# Edits to a minibinder against a GNAT family acetyltransferase

The target is an acetyltransferase (GNAT) family protein from the Rhizobium/Agrobacterium group.

Target sequence: MLLVPATTADIGDIVELVNKAYRDENPKGGWTDERELLAGPRIGEERLADMIAHENCVVLLCRRYEDAKLIGCVAVKEMEHGMWHLSLLAVDPALQAAGLGRAILTAAEKYVLEREGRSIQITVIGLRKSLLEWYVRRGYAQTGVIEVFPYDDESVGTPLRQDLSLIVLRKSLDRPTSLRSRETYF

Starting binder: MSERRRRALEVAEEYKSGKISKEEAKRRLREIFKEAGWKFPEKYFERGKYKNARSMYRALFALEFI

Modelled complex:
């Protein structure tokens, strides 16, 4: 799967996709559906424009070949020491398939690895147990760090609960040991 | 609000109100970013036309959730 970096021309499509995936009233919503936890838009045009303009951040797009419809996205932001932060992973709920979310995540991990990234950090709202389990199945491990939810930051939505927390997970992208063992035989 | 986010907002407020120079704001922001493990966006900061301290803080330090 090939992901293409977003430009400002893509903002409208991304806003529509992300808010549909995270906030819209879809029957049996997508696996990223947060409607019971947060109200209001997940992201606006101004916030997304800032992310695209930020030189350490890229929003990666998955468009359907036949009609160029935006069907998925993911953001990655470079941190220090080979760490990258992954966020805004969204799949069109009407086209929801367990394989597409995994494929976008795998392509984003490849993107990071190709840029000498060593690990990926994510944060997940702790009440989203099935989403936490989904990431654990993809090789992400809880770090033991729990961050305070930013209740005073309306740019992430309006909390519908007061028991929100952010669970920090991490995945190493280093090559498997078996491949390194072959390289060390001289 | 985390202590790191509070400090970042204070820098933005002082800079947008004219209490500190651009170079002093960059110096303090670089320190905050380094403490958090994030890279400071030098080019983005230099290009920024922030309406107020809150929008500057939000643009530089926005957290993303999965």

All structures and outcomes here are computed predictions, and none has been measured.

## 1. R47K + L60I + F65H

In the binder, Arg47 hydrogen-bonds to the backbone of target Ala53, Leu60 grazes target His54, and Phe65 rests on target Pro150 and Leu166. The edits are predicted to impair binding severely, and no reliable pose emerges. Histidine may suit Phe65's nonpolar patch poorly, but the three effects cannot be separated.

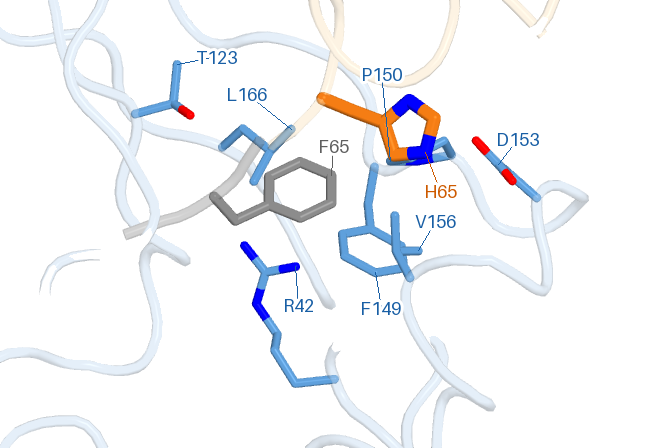
F65H laid onto the earlier pose near target Pro150, Val156 and Leu166, with the old side chain gray, the new one orange and target residues blue. Dashes in these pictures mark polar contacts in a single prediction; the text counts only contacts that most of the models share.

## 2. Y44N

Tyr44, in the binder's third helix, hydrogen-bonds to target Asp50 and lies against Asp50, Ala53 and His54, while its backbone bonds to Glu55. Asparagine is predicted to improve binding and enters the working design.

Asn44 gives up Asp50 but hydrogen-bonds to the target backbone at Ala53 and Glu55. Binder Pro41 also gains contact with Glu55. A short amide probably fits the exposed backbone at this helix end better than a long ring does.

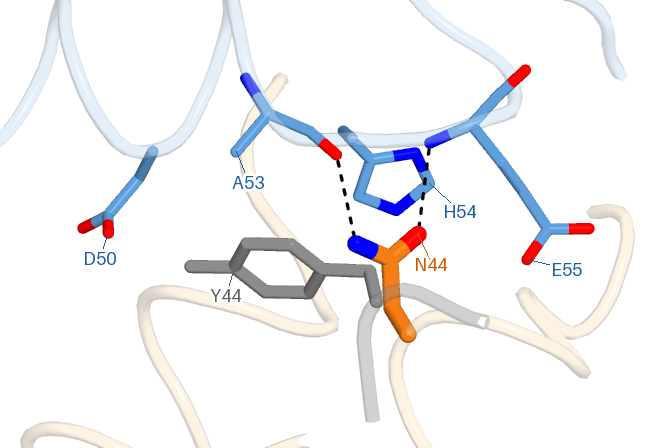
Y44N beside target Asp50, Ala53, His54 and Glu55.

## 3. A59Y + I66F

Ala59, in the binder's fourth helix, only brushes target Asp50 and His54, and the backbone of the terminal Ile66 bonds to target Ser87. This pair is predicted to impair binding and is dropped.

Tyr59 reaches target Asp50 and Ala53, and Phe66 spreads over a surface including Leu38, Ile125 and Phe149. Binder Ala62, however, loses target His54. Either ring may displace the binder's tail, offsetting the added packing.

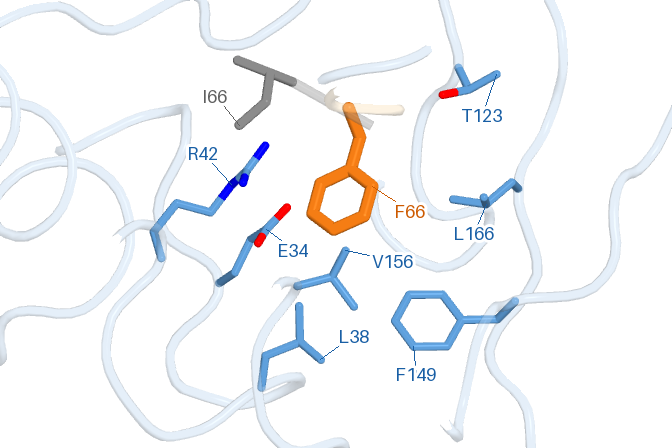
I66F near target Glu34, Leu38, Arg42 and Phe149, with the old binder laid onto the new pose.

## 4. E42N

Glu42, at the start of the binder's third helix, bonds to target Glu55 through its backbone. The edit is predicted to impair binding sharply, leaving no dependable pose. A backbone contact does not explain such sensitivity. Glutamate may stabilize the helix's first turn, where negative charge is generally favorable.

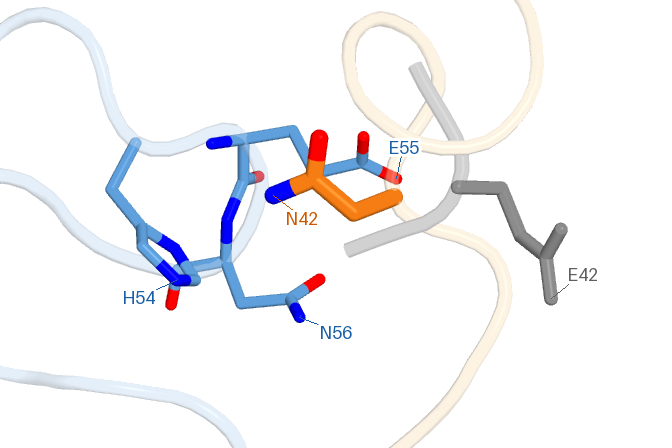
E42N laid onto the earlier pose near target His54, Glu55 and Asn56.

## 5. P41T

Binder Pro41 sits just before that helix, against target His54 and Glu55. With threonine, the change is predicted to impair binding greatly, and the binder cannot be placed with confidence. Proline's rigid ring probably both supplies packing and sets up the following backbone to meet Glu55.

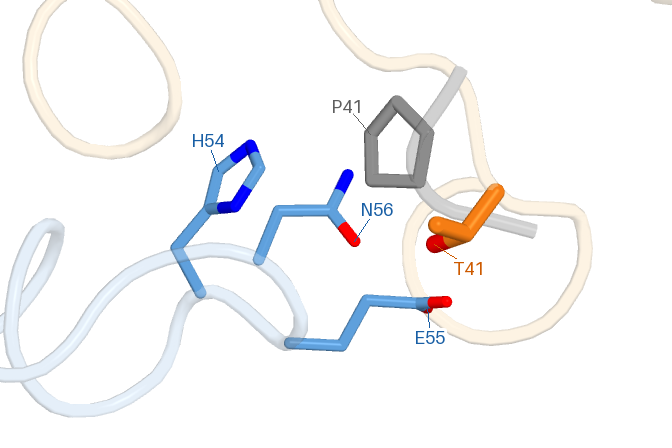
P41T laid onto the earlier pose near target His54, Glu55 and Asn56.

## 6. F40Y + E64D

Two binder loop residues change: Phe40, which skims target Asn56, and Glu64, which skims target Arg47. Predicted binding stays about the same, so neither edit is kept.

Tyr40 remains peripheral. Asp64 forms a salt bridge with target Arg42 and hydrogen bonds with His85 and Ser87. Meanwhile, binder Ala62 and Leu63 leave target Met51, and binder Arg5 loses a salt bridge to target Asp152. Gains and losses may cancel.

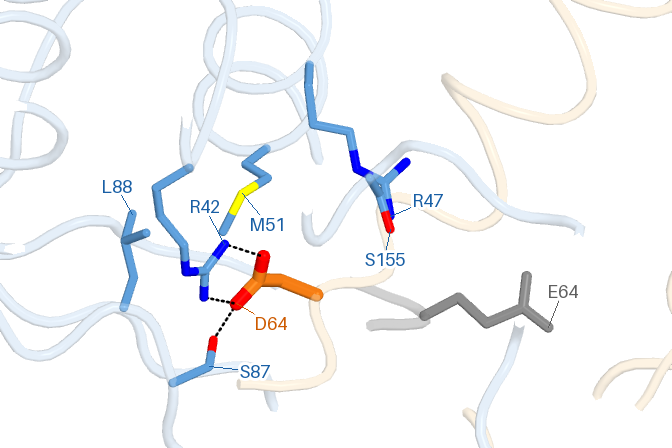
E64D near target Arg42, Arg47, Met51 and Ser87, with the old binder laid onto the new pose.

## 7. K43R + I66L

Binder Lys43 lies against target Glu55 and bonds to it through its backbone, while Ile66 has its backbone bond to target Ser87. Together the edits are predicted to improve binding, and both join the working design.

Arg43 keeps the lysine's contacts. Leu66 touches target Ile125, and its backbone bonds to Tyr22 and Leu88. Binder Phe61 and Leu63 gain backbone bonds to target Lys77 and Arg47 respectively, and binder Glu64 pairs with target Arg42. A better-seated tail is a plausible cause, though neither edit is tested alone.

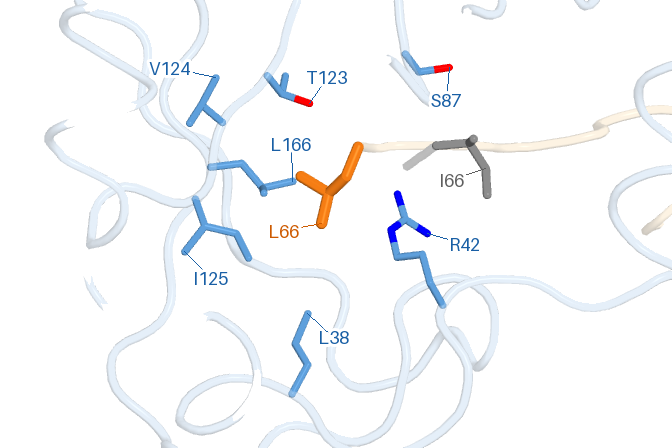
I66L among target Leu38, Arg42, Ser87 and Ile125.

## 8. K39I

Binder Lys39 lies along the target's Glu78, Met79 and Glu80, with a salt bridge to Glu78 and a backbone bond to Asn56. Isoleucine leaves predicted binding essentially unchanged and is not adopted here.

Ile39 loses the salt bridge but keeps the backbone bond and packs against all four residues. Covering this strand seems to matter more than carrying a charge.

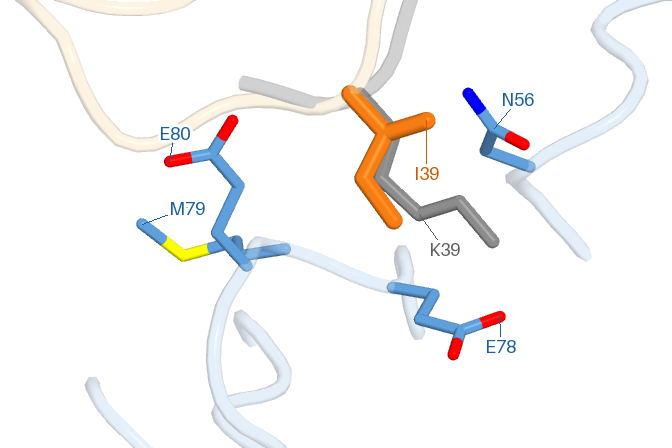
K39I beside target Asn56, Glu78, Met79 and Glu80.

## 9. P41W

Binder Pro41, still against target His54 and Glu55, becomes tryptophan. This is predicted to impair binding drastically, with no trustworthy pose. Since a small polar residue and a large aromatic one fare alike, proline's backbone constraint is probably what matters.

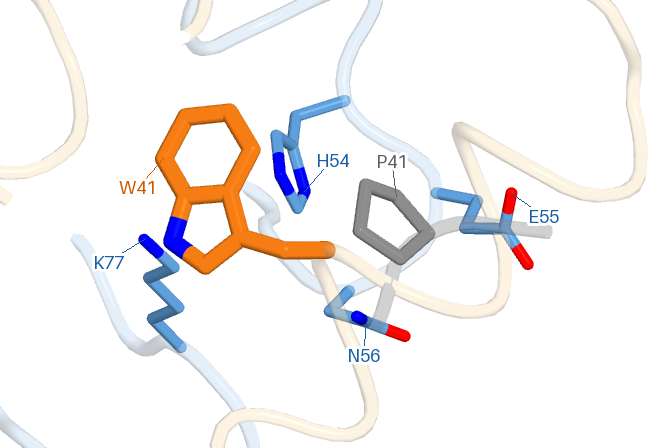
P41W laid onto the earlier pose near target His54, Glu55, Asn56 and Lys77.

## 10. A62T

Ala62, where the binder's tail begins, contacts target His54. Threonine is predicted to impair binding, so alanine stays.

Thr62 adds packing on target Asp50 and Met51 and hydrogen bonds to Lys77. Yet binder Phe61, Phe65 and Leu66 lose their backbone bonds to target Lys77, Thr123 and Tyr22 respectively. The branched side chain likely nudges the tail out of position.

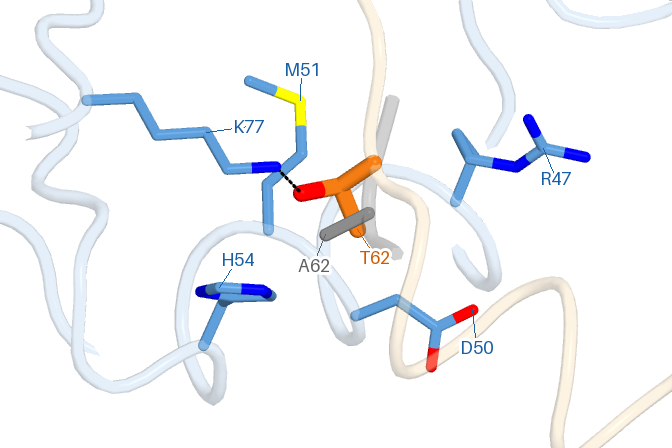
A62T among target Asp50, Met51, His54 and Lys77.

## 11. L63I

Leu63, in the binder's tail, bonds to target Arg47 through its backbone. The swap makes no appreciable difference to predicted binding, and leucine is retained. Ile63 makes the same bond, which suggests that either side chain can support this backbone contact.

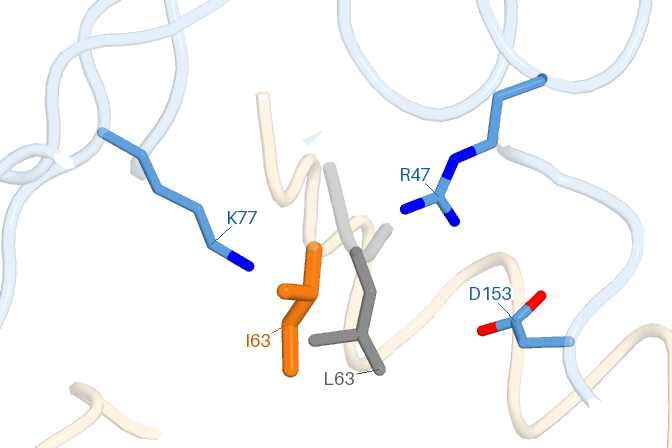
L63I near target Arg47, Lys77 and Asp153.

## 12. R5E + R43Y

Arg5, in the binder's first helix, now only grazes target Asp152 and Asp153. Binder Arg43 has its packing and backbone bond with target Glu55. The combination is predicted to impair binding heavily and is rejected.

The pose shifts. Glu5 finds no stable contact, Tyr43 keeps only the backbone bond, and binder Glu64 loses its salt bridge to target Arg42. Both edits remove positive charge near target acids, which may explain the decline, but their shares are unknown.

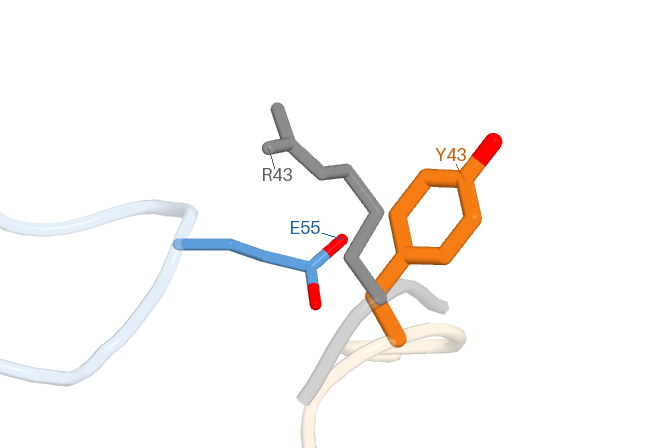
R43Y beside target Glu55.

## 13. F40K + L66A

Binder Phe40 makes only glancing contact with target Asn56, whereas Leu66 touches target Ile125 and bonds through its backbone to Tyr22 and Leu88. These edits are predicted to impair binding severely, and no convincing pose remains. Alanine may be too short to reach Ile125, or the ring at position 40 may support the binder's own fold.

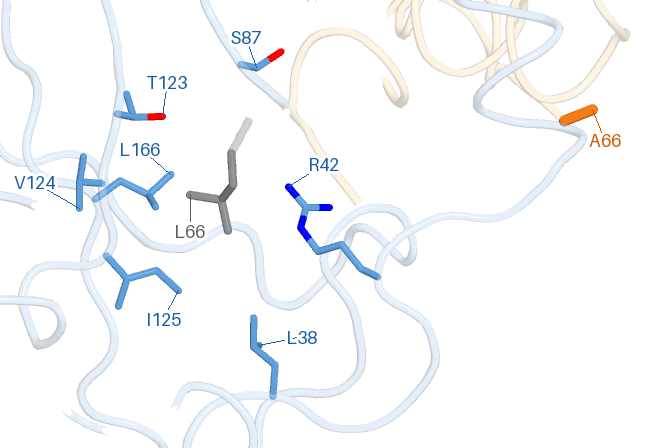
L66A laid onto the earlier pose near target Leu38, Arg42 and Ile125.

## 14. N44Y + A62F

Binder Asn44 hydrogen-bonds to the backbone of target Ala53 and Glu55, and Ala62 touches target His54. Placing rings at both positions is predicted to impair binding by a wide margin, so the working design stands.

Tyr44 regains target Asp50 but lacks asparagine's bonds to the target backbone. Phe62 contacts target Arg47, Met51 and His54, while binder Leu60 and Phe61 lose their backbone bonds to His54 and Lys77. Both edits may contribute, given steps 2 and 10.

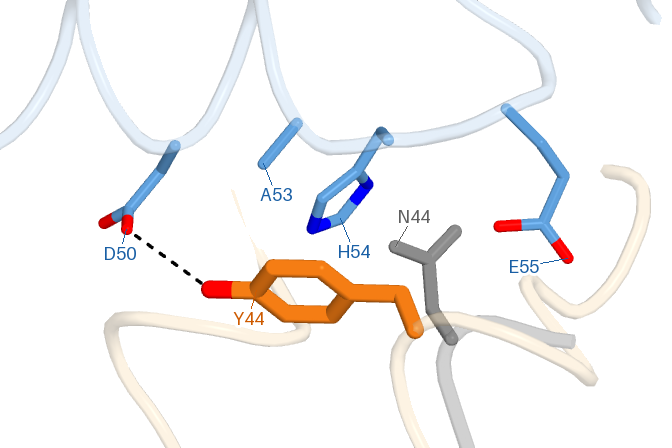
N44Y beside target Asp50, Ala53, His54 and Glu55.

## 15. E42R + R58N + L60E

The backbones of binder Glu42 and Leu60 bond to target Glu55 and His54 respectively, and binder Arg58 forms a salt bridge with target Glu46. The trio is predicted to impair binding greatly and yields no credible pose. It removes that salt bridge, places an acid near target Asp50, and replaces a glutamate already sensitive in step 4. Any of these could be responsible.

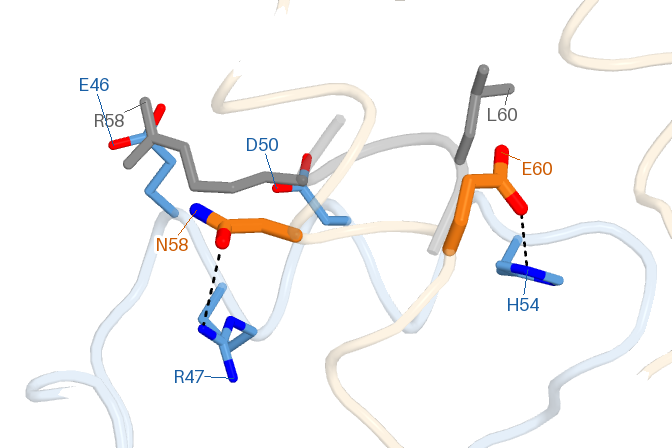
R58N + L60E near target Glu46, Arg47, Asp50 and His54.

## 16. F40Q + A62W

Binder Phe40 brushes target Asn56, and Ala62 sits against target His54. The pair is predicted to impair binding sharply, with the binder's placement left uncertain. Tryptophan probably overfills a spot where even threonine is unfavorable, although losing the ring at position 40 may also matter.

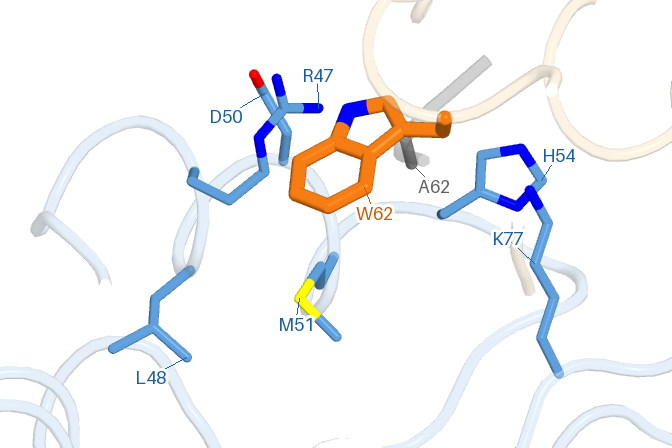
A62W laid onto the earlier pose near target Arg47, Met51, His54 and Lys77.

## 17. K39I + E64D + L66R

Binder Lys39 lies along target Glu78 to Glu80, pairing with Glu78. Binder Glu64 pairs with target Arg42 and touches Met51, Ser87 and Leu88. Binder Leu66 contacts target Ile125, Tyr22 and Leu88. The set is predicted to improve binding, and all three edits enter the working design.

Ile39 covers the same strand, and Asp64 keeps the salt bridge while adding a hydrogen bond to target Ser87. Arg66 retains Ile125 and Leu88, forms a salt bridge with target Glu34 and bonds to the backbone of Val156, despite lying near the like charges of Arg23 and Arg42. These polar contacts may anchor the tail. K39I and E64D each appeared earlier in a neutral step, but L66R is never tested alone, so the credit belongs to the set.

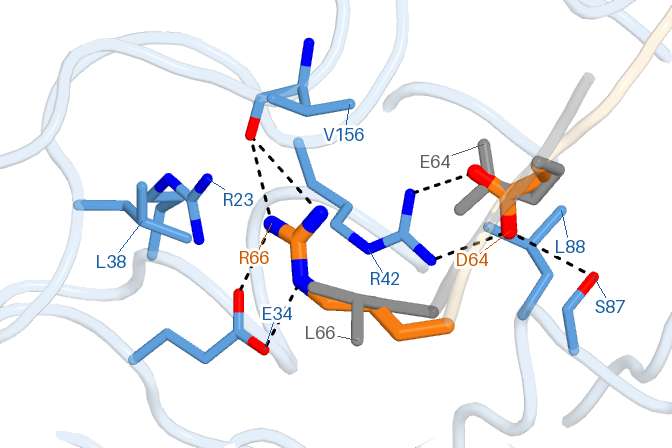
L66R + E64D among target Arg23, Glu34, Arg42, Ser87 and Val156.

## The resulting design

The best design overall carries K39I + K43R + Y44N + E64D + L66R. It has a confidently modelled interface and is predicted to bind far better than the starting binder.

Final binder: MSERRRRALEVAEEYKSGKISKEEAKRRLREIFKEAGWIFPERNFERGKYKNARSMYRALFALDFR

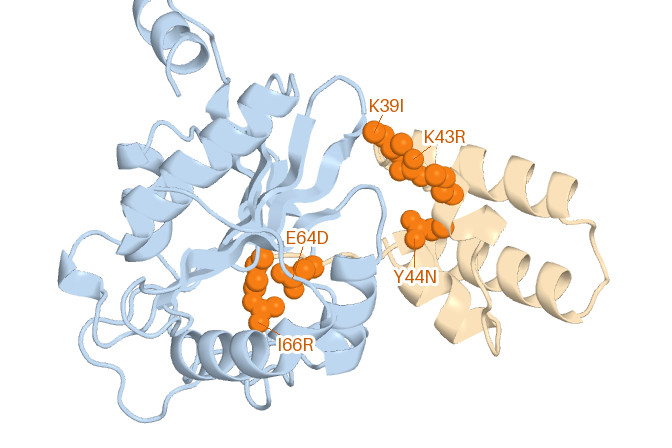
The final complex, with the target pale blue, the binder pale orange and side chains that differ from the start as orange spheres.

## What the target wants

The predictions favor two gripping segments, both rich in backbone hydrogen bonds. In the first, binder Gly37, Trp38 and residue 39 cover target Lys77 to Glu80, with lysine or isoleucine acceptable at 39. Binder positions 41 to 44 then meet target Ala53 to Glu55. They favor proline at 41, glutamate at 42, a basic residue at 43 and asparagine's short amide at 44.

The second segment runs from binder Arg58, paired with target Glu46, to the end of the tail. The best-ranked arrangement has a small alanine at 62, leucine or isoleucine at 63, and an acid at 64 facing target Arg42. Phe65 covers target Pro150 and Leu166, and a long side chain at 66 reaches target Ile125, with arginine also reaching Glu34.

The predictions argue against replacing binder Pro41 or Glu42 and against enlarging Ala62. Evidence from combined edits also cautions against losing the ring at 40 or putting acidic or aromatic residues in place of Arg5 and Arg43, respectively. Above all, they disfavor added side-chain contact that costs the tail its backbone hydrogen bonds.